Scientist: The target is the 2-oxoglutarate dehydrogenase E1 component/KDG C-terminal domain-containing protein from Bilateria.
Target sequence: MFQRIIPDSSVASQSPQNVKKVIFCSGKVYYDLKKAREDRKLENDITITRVEQISPFPYDLIKSECAKYPNAQLSWAQEEHKNQGPWFYVQPRFETALTGSRDVVYVGRPTAASPATGSKAQHLKELSHLLDDAMAL
Starting binder sequence: MSIRERIEELRSAGGDDLETLEMMKDAVVAIAEEADAEGDEESLEQLKELLIELSGRYERRKAAQ

Predicted structure:
Amino acid sequence: MFQRIIPDSSVASQSPQNVKKVIFCSGKVYYDLKKAREDRKLENDITITRVEQISPFPYDLIKSECAKYPNAQLSWAQEEHKNQGPWFYVQPRFETALTGSRDVVYVGRPTAASPATGSKAQHLKELSHLLDDAMAL
Amino acid sequence: MSIRERIEELRSAGGDDLETLEMMKDAVVAIAEEADAEGDEESLEQLKELLIELSGRYERRKAAQ
Repeated sequence: MFQRIIPDSSVASQSPQNVKKVIFCSGKVYYDLKKAREDRKLENDITITRVEQISPFPYDLIKSECAKYPNAQLSWAQEEHKNQGPWFYVQPRFETALTGSRDVVYVGRPTAASPATGSKAQHLKELSHLLDDAMAL
Repeated sequence: MSIRERIEELRSAGGDDLETLEMMKDAVVAIAEEADAEGDEESLEQLKELLIELSGRYERRKAAQ
């Protein structure tokens, strides 16, 4: 059965009032986020929800998912530069789903100043910084 | 020493203080530059995993101080 979002199934989801951060993401960056959470022993503090269908945006499911975690900071994490991934599409739709009541914090690389030409070593460094930001409480 | 041997040396290295962990993270990046120059995709993947692990150790140690 196709799921438009995949909710977190970790131990954190069992105590939603105690969750400090909800990370929404799409694609393979999920696996890096999951590993970073495990390595840093944050499975009780951070949930990760996968958005499998960005368009059409799943307003109903996003609203429900955010409502589960009333005390959490909401964030969107992506591996693409800010202007090259879904952020500018999802941000206003998150705002609509939440009726402007809660902010969603962007986690990722800044807007690209020039065509992406960086080395793979630079990419690894940027990913590490992204994961540090994602896991920051 | 080969790229693979340097990766394994870092994996087995002791030291959990912030200064040592920061030095090891810097070493991973330097080795990644060499692996990238040689087109060694397998080593780049291993270096990614190692950098994520070292960053986690760094942040946990920092939080404990």
Structures and binding effects alike are computed here, so treat every one as a model's prediction and not as a laboratory result.

Scientist: Does E53T reduce the binder's affinity for the target?

Colleague: No, affinity is predicted to increase, and by a large margin. Position 53 lies on the binder's third helix, near Lys35 and Asp39 of the target. Glu53 hardly makes contact there, while Thr53 hydrogen-bonds to Lys35. A likely reason is that threonine stays polar without holding a negative charge close to Asp39. There is a cost: the binder's Arg60 loses its hydrogen bond to the backbone of Asp39. E53T joins the parent sequence.

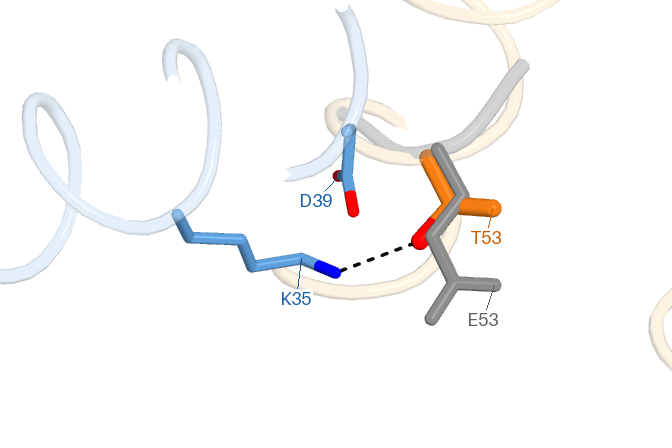
Close-up of E53T beside target residues Lys35 and Asp39, with the old side chain in gray, the new one in orange and the target in blue. Only one of the repeated predictions is pictured each time, with dashes for its possible hydrogen bonds; the description keeps to bonds found in a majority of the models.

Scientist: Next is L51F/E59Q. Would that variant be a stronger or a weaker candidate for binding the target?

Colleague: Neither; the prediction puts it level with the parent sequence. Both positions are on helix 3. Phe51 rests against the target's Leu124 and Ser128, just as Leu51 does. Glu59 sits near Asp132, negative beside negative, and Gln59 turns that into a hydrogen bond. Elsewhere, the binder's Glu41 loses its salt bridge with Lys120 and Asp36 loses its hydrogen bond to that residue's backbone. Those losses may offset the gain at 59. Neither substitution is kept.

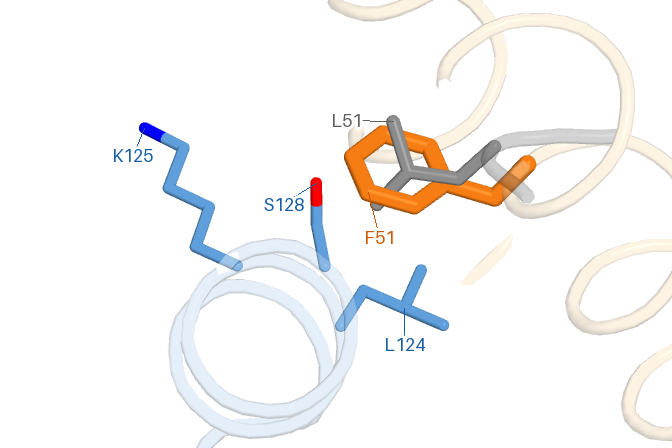
Close-up of L51F near target residues Leu124, Lys125 and Ser128.

Scientist: What verdict would you give D36E/I52R/T53E/S55Q for binding the target?

Colleague: Unfavourable; predicted binding goes down sharply, and the model no longer places the binder with confidence, so there are no new contacts to read. In the parent sequence, Asp36 on helix 2 meets Lys120. On helix 3, Ile52 lies among Asp32, Lys35, Ala36 and Leu131, Thr53 bonds to Lys35, and Ser55 bonds to Ser128. Arginine at 52 is a plausible problem, since it swaps a greasy side chain for a charged one near Ala36 and Leu131. With four substitutions made together, though, the blame can't be assigned. The parent sequence stands.

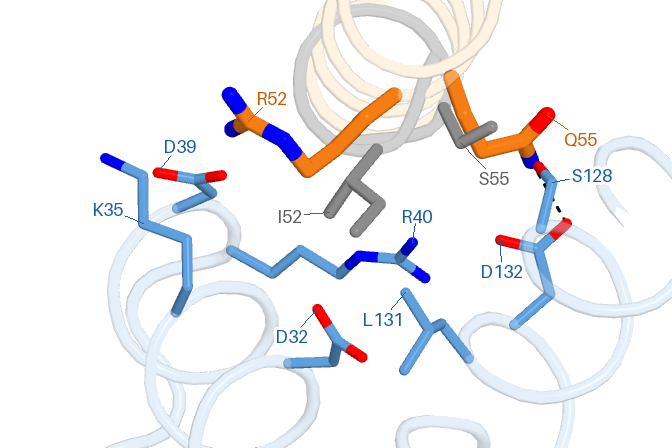
Close-up of I52R and S55Q, with target residues including Lys35, Ser128 and Leu131.

Scientist: Is the I31L/E33D/S55N/E59Q variant predicted to bind the target more strongly?

Colleague: Yes, it appears to bind more strongly, by a plain margin. On helix 2, Asp33 still touches Ala121, as Glu33 does, and adds hydrogen bonds to the backbone of Lys120 and Ala121. On helix 3, Asn55 bonds to both Ser128 and Asp132, where Ser55 reaches only Ser128. Gln59 again bonds to Asp132, plausibly helped by the loss of a like charge. Residue 31 has no steady contact before or after. The shares of the gain can't be separated, but all four substitutions carry forward.

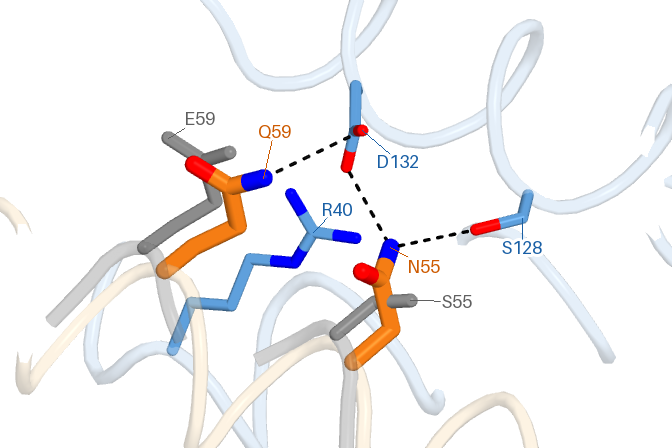
Close-up of S55N and E59Q near target residues Arg40, Ser128 and Asp132.

Scientist: What does V29E/D33L/E49D do to the strength of the complex?

Colleague: It weakens it considerably, according to the prediction. Val29, on helix 2, touches Ala121 and Lys125; Glu29 keeps only Lys125. Leu33 still lies against Ala121 but gives up Asp33's hydrogen bonds to the backbone, as expected of a side chain that can't form them. Position 49, on helix 3, barely meets Lys35 either way. Asp36 picks up backbone hydrogen bonds to Lys120 and Ala121, yet Gln59 loses its bond to Asp132. The drop belongs to the group, and the parent sequence is unchanged.

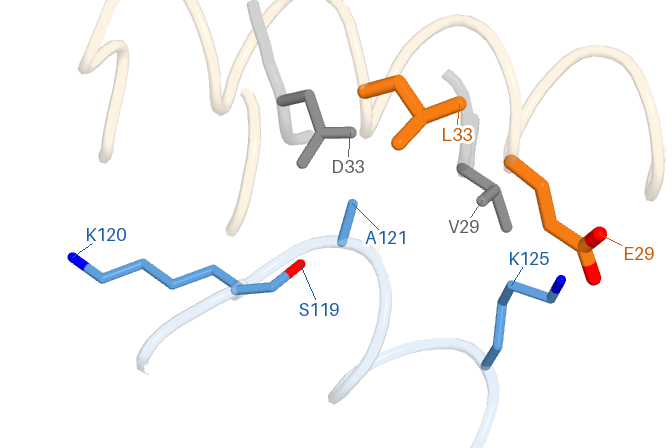
Close-up of V29E and D33L near target residues Lys120, Ala121 and Lys125.

Scientist: Take A32Y/K48R/G56Y. Does binding rise?

Colleague: No, it is predicted to fall, and steeply, with no reliable placement of the binder. In the parent sequence, Ala32 on helix 2 touches Lys120 and Leu124. Lys48 on helix 3 forms a salt bridge with Asp32 and lies along Leu124 and Leu127, while Gly56 only grazes Arg40. K48R preserves the positive charge, so the two bulky tyrosines look like the likelier trouble. That is a guess, because nothing here isolates them. None of the three is kept.

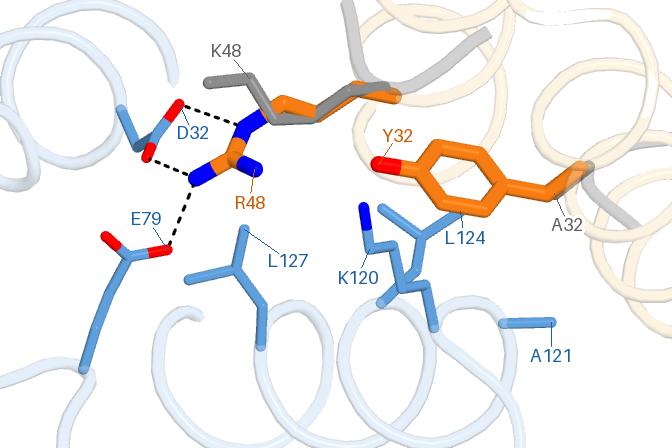
Close-up of A32Y and K48R, with target residues including Asp32, Lys120 and Leu124.

Scientist: Now A32E on its own. Does it reduce the binder's affinity for the target?

Colleague: Yes, affinity is predicted to decrease, again by a large margin, and the binder's placement is lost. This time one substitution carries the whole effect. Glutamate could in principle attract Lys120, so charge alone doesn't account for the result. Size may: glutamate, like the tyrosine tried before it, is much larger than the alanine that sits against Lys120 and Leu124. Ala32 stays.

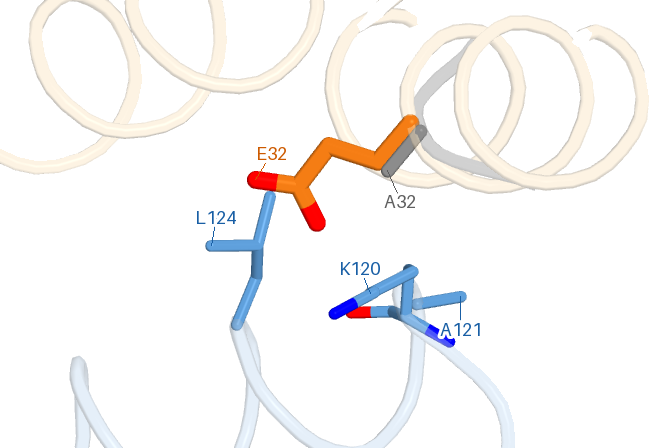
Close-up of A32E, laid onto the earlier design's pose, near target residues Lys120, Ala121 and Leu124.

Scientist: Would the M23R/L44Y/G56A variant be a stronger or a weaker candidate for binding the target?

Colleague: Stronger, by a plain margin in the prediction. On helix 3, Leu44 touches Lys120, and Tyr44 covers both Lys120 and Leu124, perhaps because its ring is larger. Ala56 settles against Asp39 and Arg40, where glycine has no side chain to offer. Arg23, on helix 2, makes no steady contact, and neither does Met23. Thr53 also gains a hydrogen bond to Asp39, though Ala32 loses its contacts with Lys120 and Leu124. The credit is shared, and all three substitutions enter the parent sequence.

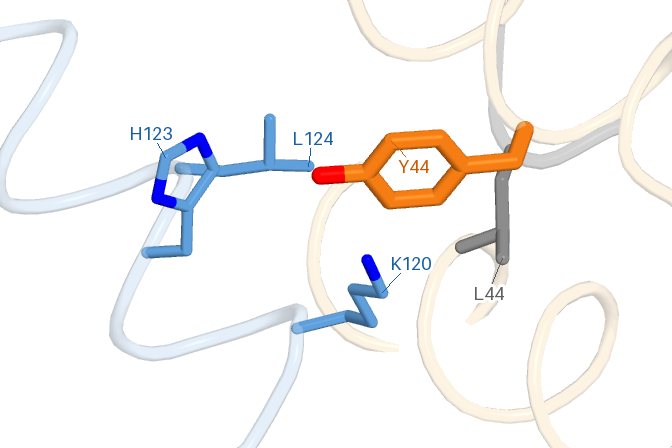
Close-up of L44Y near target residues Lys120, His123 and Leu124.

Scientist: What verdict would you give Y44E/I52H/Q59R/R60Q for binding the target?

Colleague: Unfavourable; predicted binding goes down by a large margin, and no trustworthy pose remains. All four positions are on helix 3. The parent sequence has Tyr44 on Lys120 and Leu124, Ile52 among Asp32, Lys35, Ala36 and Leu131, Gln59 bonded to Asp132, and Arg60 against Arg40 and Lys41. Glu44 near Lys120 and Arg59 near Asp132 would each face an opposite charge, so simple electrostatics doesn't explain the failure. Histidine is more polar than isoleucine and may suit position 52 poorly, but the group hides each one's part. All four are dropped.

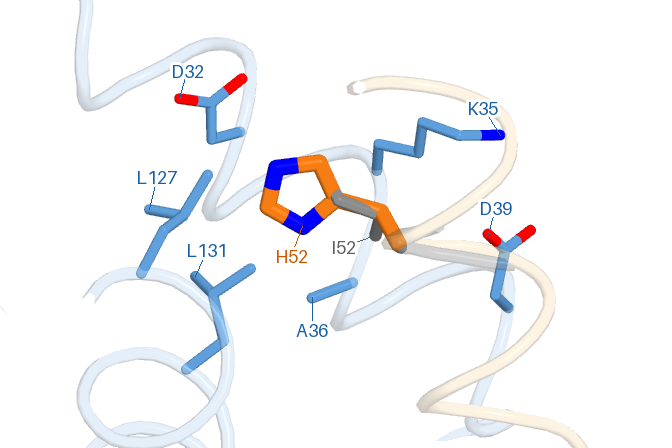
Close-up of I52H, laid onto the earlier design's pose, with target residues including Lys35, Ala36 and Leu131.

Scientist: Is the M1Q variant predicted to bind the target more strongly?

Colleague: No, it appears comparable. Residue 1 is in a loop at the start of the binder and has no steady contact with the target as either methionine or glutamine. That distance probably explains the flat result. The one change at the interface is that Lys48 now lies against Asp32 as well as pairing with it. Met1 remains in the parent sequence.

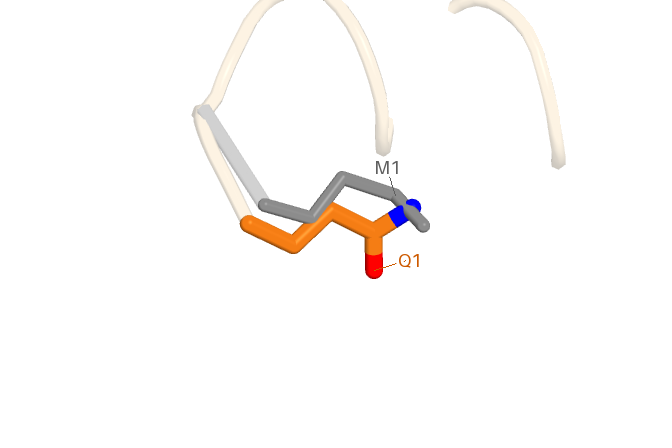
Close-up of M1Q, with no target residue close enough to be drawn.

Scientist: And L51P: what does it do to the strength of the complex?

Colleague: It weakens it greatly, by the model's estimate, and the binder's position becomes uncertain. Leu51 is on helix 3 and sits against Leu124. Proline tends to disrupt a helix, so the damage may extend to the neighbours that share this surface, beyond the contact at 51 itself. As the only substitution, it accounts for the whole fall. Leu51 is retained.

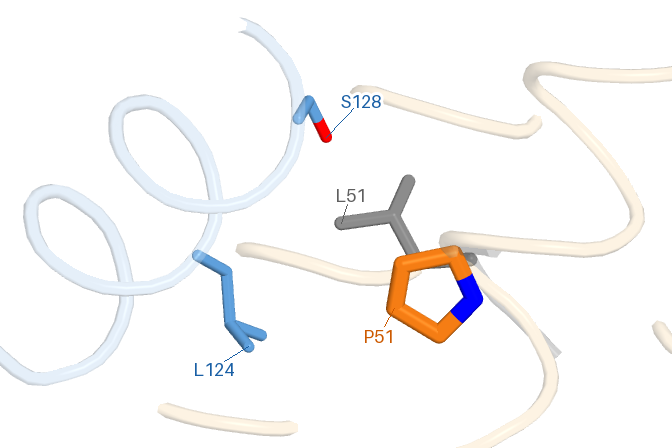
Close-up of L51P, laid onto the earlier design's pose, near target residues Leu124 and Ser128.

Scientist: Does binding rise after V29A/L51F?

Colleague: Yes, it is predicted to rise, by a plain margin. Ala29 keeps the contact with Ala121 that Val29 makes. Phe51 reaches Leu124, Lys125 and Ser128, where Leu51 meets only Leu124, and its broad aromatic ring is a reasonable explanation. Nearby, Ile52 adds Leu127 and Asn55 lies against Ser128. Phe51 came out level when paired with E59Q in an earlier background, so its value may depend on its surroundings. Both substitutions carry forward.

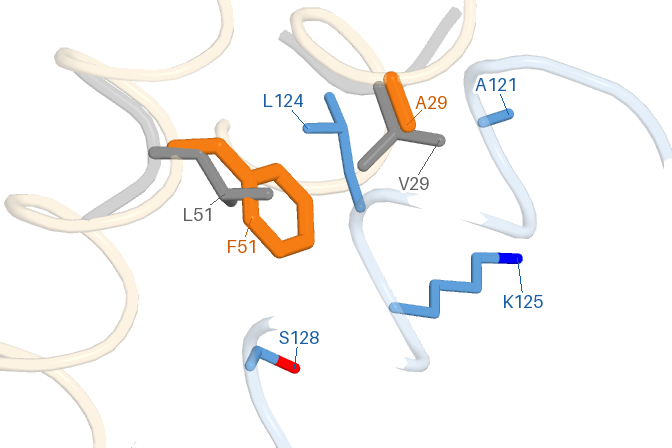
Close-up of V29A and L51F near target residues Ala121, Leu124, Lys125 and Ser128.

Scientist: Does K25M/F51Y/N55T/A56G reduce the binder's affinity for the target?

Colleague: No, affinity is predicted to hold steady. Tyr51 keeps Leu124 and Lys125 but gives up Ser128. Thr55 still touches Ser128, while its hydrogen bond moves from Asp132 to Arg40. Gly56 just brushes Arg40, losing the contact Ala56 has with Asp39. Residue 25, on helix 2, has no steady contact either way. Tyr44 also loses Leu124, and Thr53 its bond to Asp39. On contacts alone one might expect a decline, so they don't explain the level result. The parent sequence stays as it is.

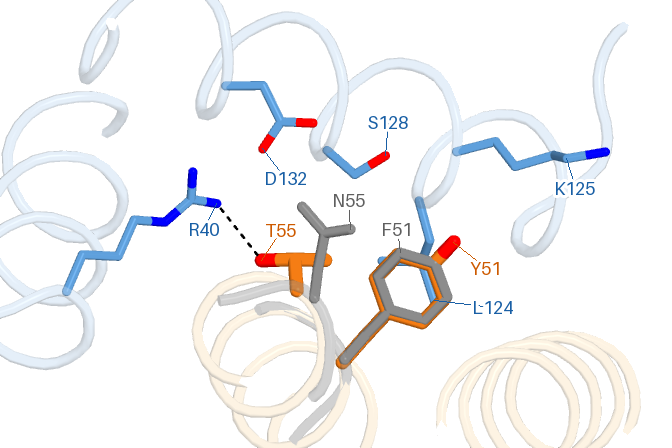
Close-up of F51Y and N55T, with target residues including Arg40, Leu124, Ser128 and Asp132.

Scientist: Would the D33R/K48R/N55D variant be a stronger or a weaker candidate for binding the target?

Colleague: Weaker, by a large margin in the prediction, with no dependable pose. Asp33 bonds to the backbone of Lys120 and Ala121, Lys48 pairs with Asp32, and Asn55 bonds to Asp132. Arg33 would bring a positive charge near Lys120, and Asp55 a negative one near Asp132, so like charges may be part of the problem. K48R keeps its charge and is harder to fault. The three aren't separated, and none is adopted.

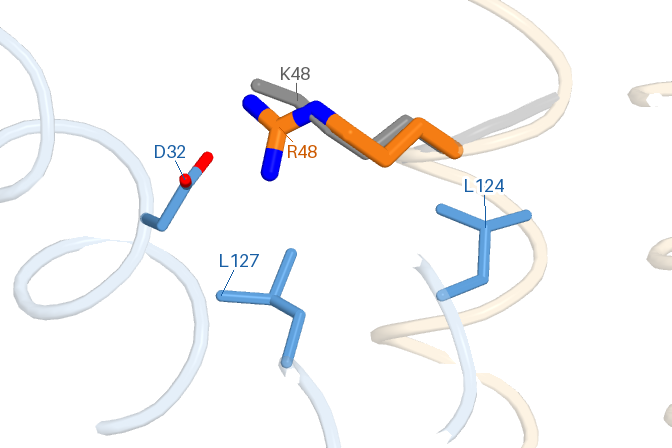
Close-up of K48R, laid onto the earlier design's pose, near target residues Asp32, Leu124 and Leu127.

Scientist: What verdict would you give E49F/A56Y/Q59V/R60W for binding the target?

Colleague: Unfavourable; predicted binding goes down, plainly though not drastically. Phe49 keeps Lys35 and adds Tyr31, and Tyr56 holds on to Asp39 and Arg40. The losses are at the other two positions: Val59 scarcely meets Asp132, and Trp60 has no steady contact where Arg60 lies against Arg40 and Lys41. Valine's side chain can't hydrogen-bond to Asp132, which may contribute. Tyr44, Phe51 and Ile52 each lose a contact as well. All four substitutions are set aside.

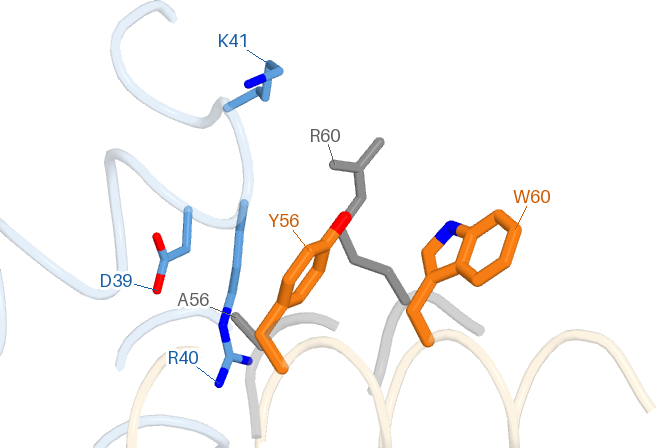
Close-up of A56Y and R60W near target residues Asp39, Arg40 and Lys41.

Scientist: Is the D36W variant predicted to bind the target more strongly?

Colleague: No, it appears to bind more weakly, by a plain margin. Asp36, on helix 2, sits against Lys120. With tryptophan there, the model moves the binder to a different pose, in which Trp36 contacts Tyr59, Asp60, Lys63 and Thr96. Swapping a small acid for a large aromatic probably no longer suits the spot beside Lys120. Asp36 is kept.

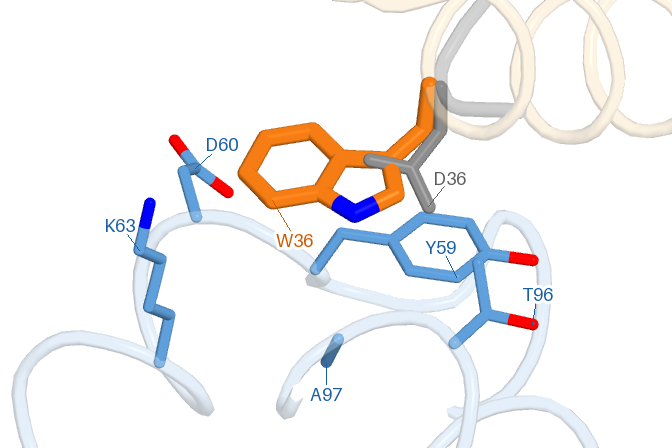
Close-up of D36W, with the old binder laid onto the new pose, near target residues Tyr59, Asp60, Lys63 and Thr96.

Scientist: Which sequence is the overall best, then?

Colleague: The one that came out of V29A/L51F, since nothing after it is predicted to do better. Compared with the start it carries M23R, V29A, I31L, E33D, L44Y, L51F, E53T, S55N, G56A and E59Q, and it is predicted to bind far more strongly.
Final binder sequence: MSIRERIEELRSAGGDDLETLERMKDAVAALADEADAEGDEESYEQLKELFITLNARYQRRKAAQ

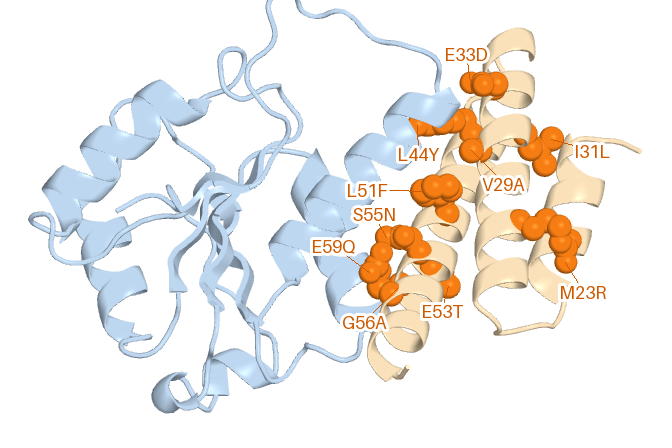
The whole final complex, with the target in pale blue, the binder in pale orange and the side chains that differ from the start as orange spheres.

Scientist: What does this target want from a binder?

Colleague: The predictions favor two binder helices set against two stretches of the target, roughly residues 32 to 41 and 119 to 132. Along the greasy strip around Leu124, Leu127 and Leu131, they favor Ile52 and an aromatic or leucine at 51. Tyr44 arrives with a gain, though in company. Proline at 51 is clearly disfavored, and arginine and histidine at 52 appear only in groups that fail.

Scientist: And the polar positions?

Colleague: Thr53 is the best-supported choice, because it was tested alone against glutamate. Near Asp132, uncharged hydrogen-bonding side chains look suitable: Asn55 and Gln59. Near Lys120, the favored residues are Asp33, for its bonds to the backbone, and Asp36. Lys48 pairs with Asp32; arginine there occurs only in failing groups, so its own effect is unknown. Arg60 also looks worth keeping, on similarly shared evidence.

Scientist: What should a designer avoid?

Colleague: Bulk where helix 2 comes close. Position 32 favors alanine, with glutamate failing alone and tyrosine failing in a group, and tryptophan at 36 shifts the whole pose. Small residues also serve at 29 and 56. Beyond that, avoid placing negative charge beside Asp39 or Asp132, or positive charge beside Lys120. That last advice is sound chemistry, but the trials only partly isolate it.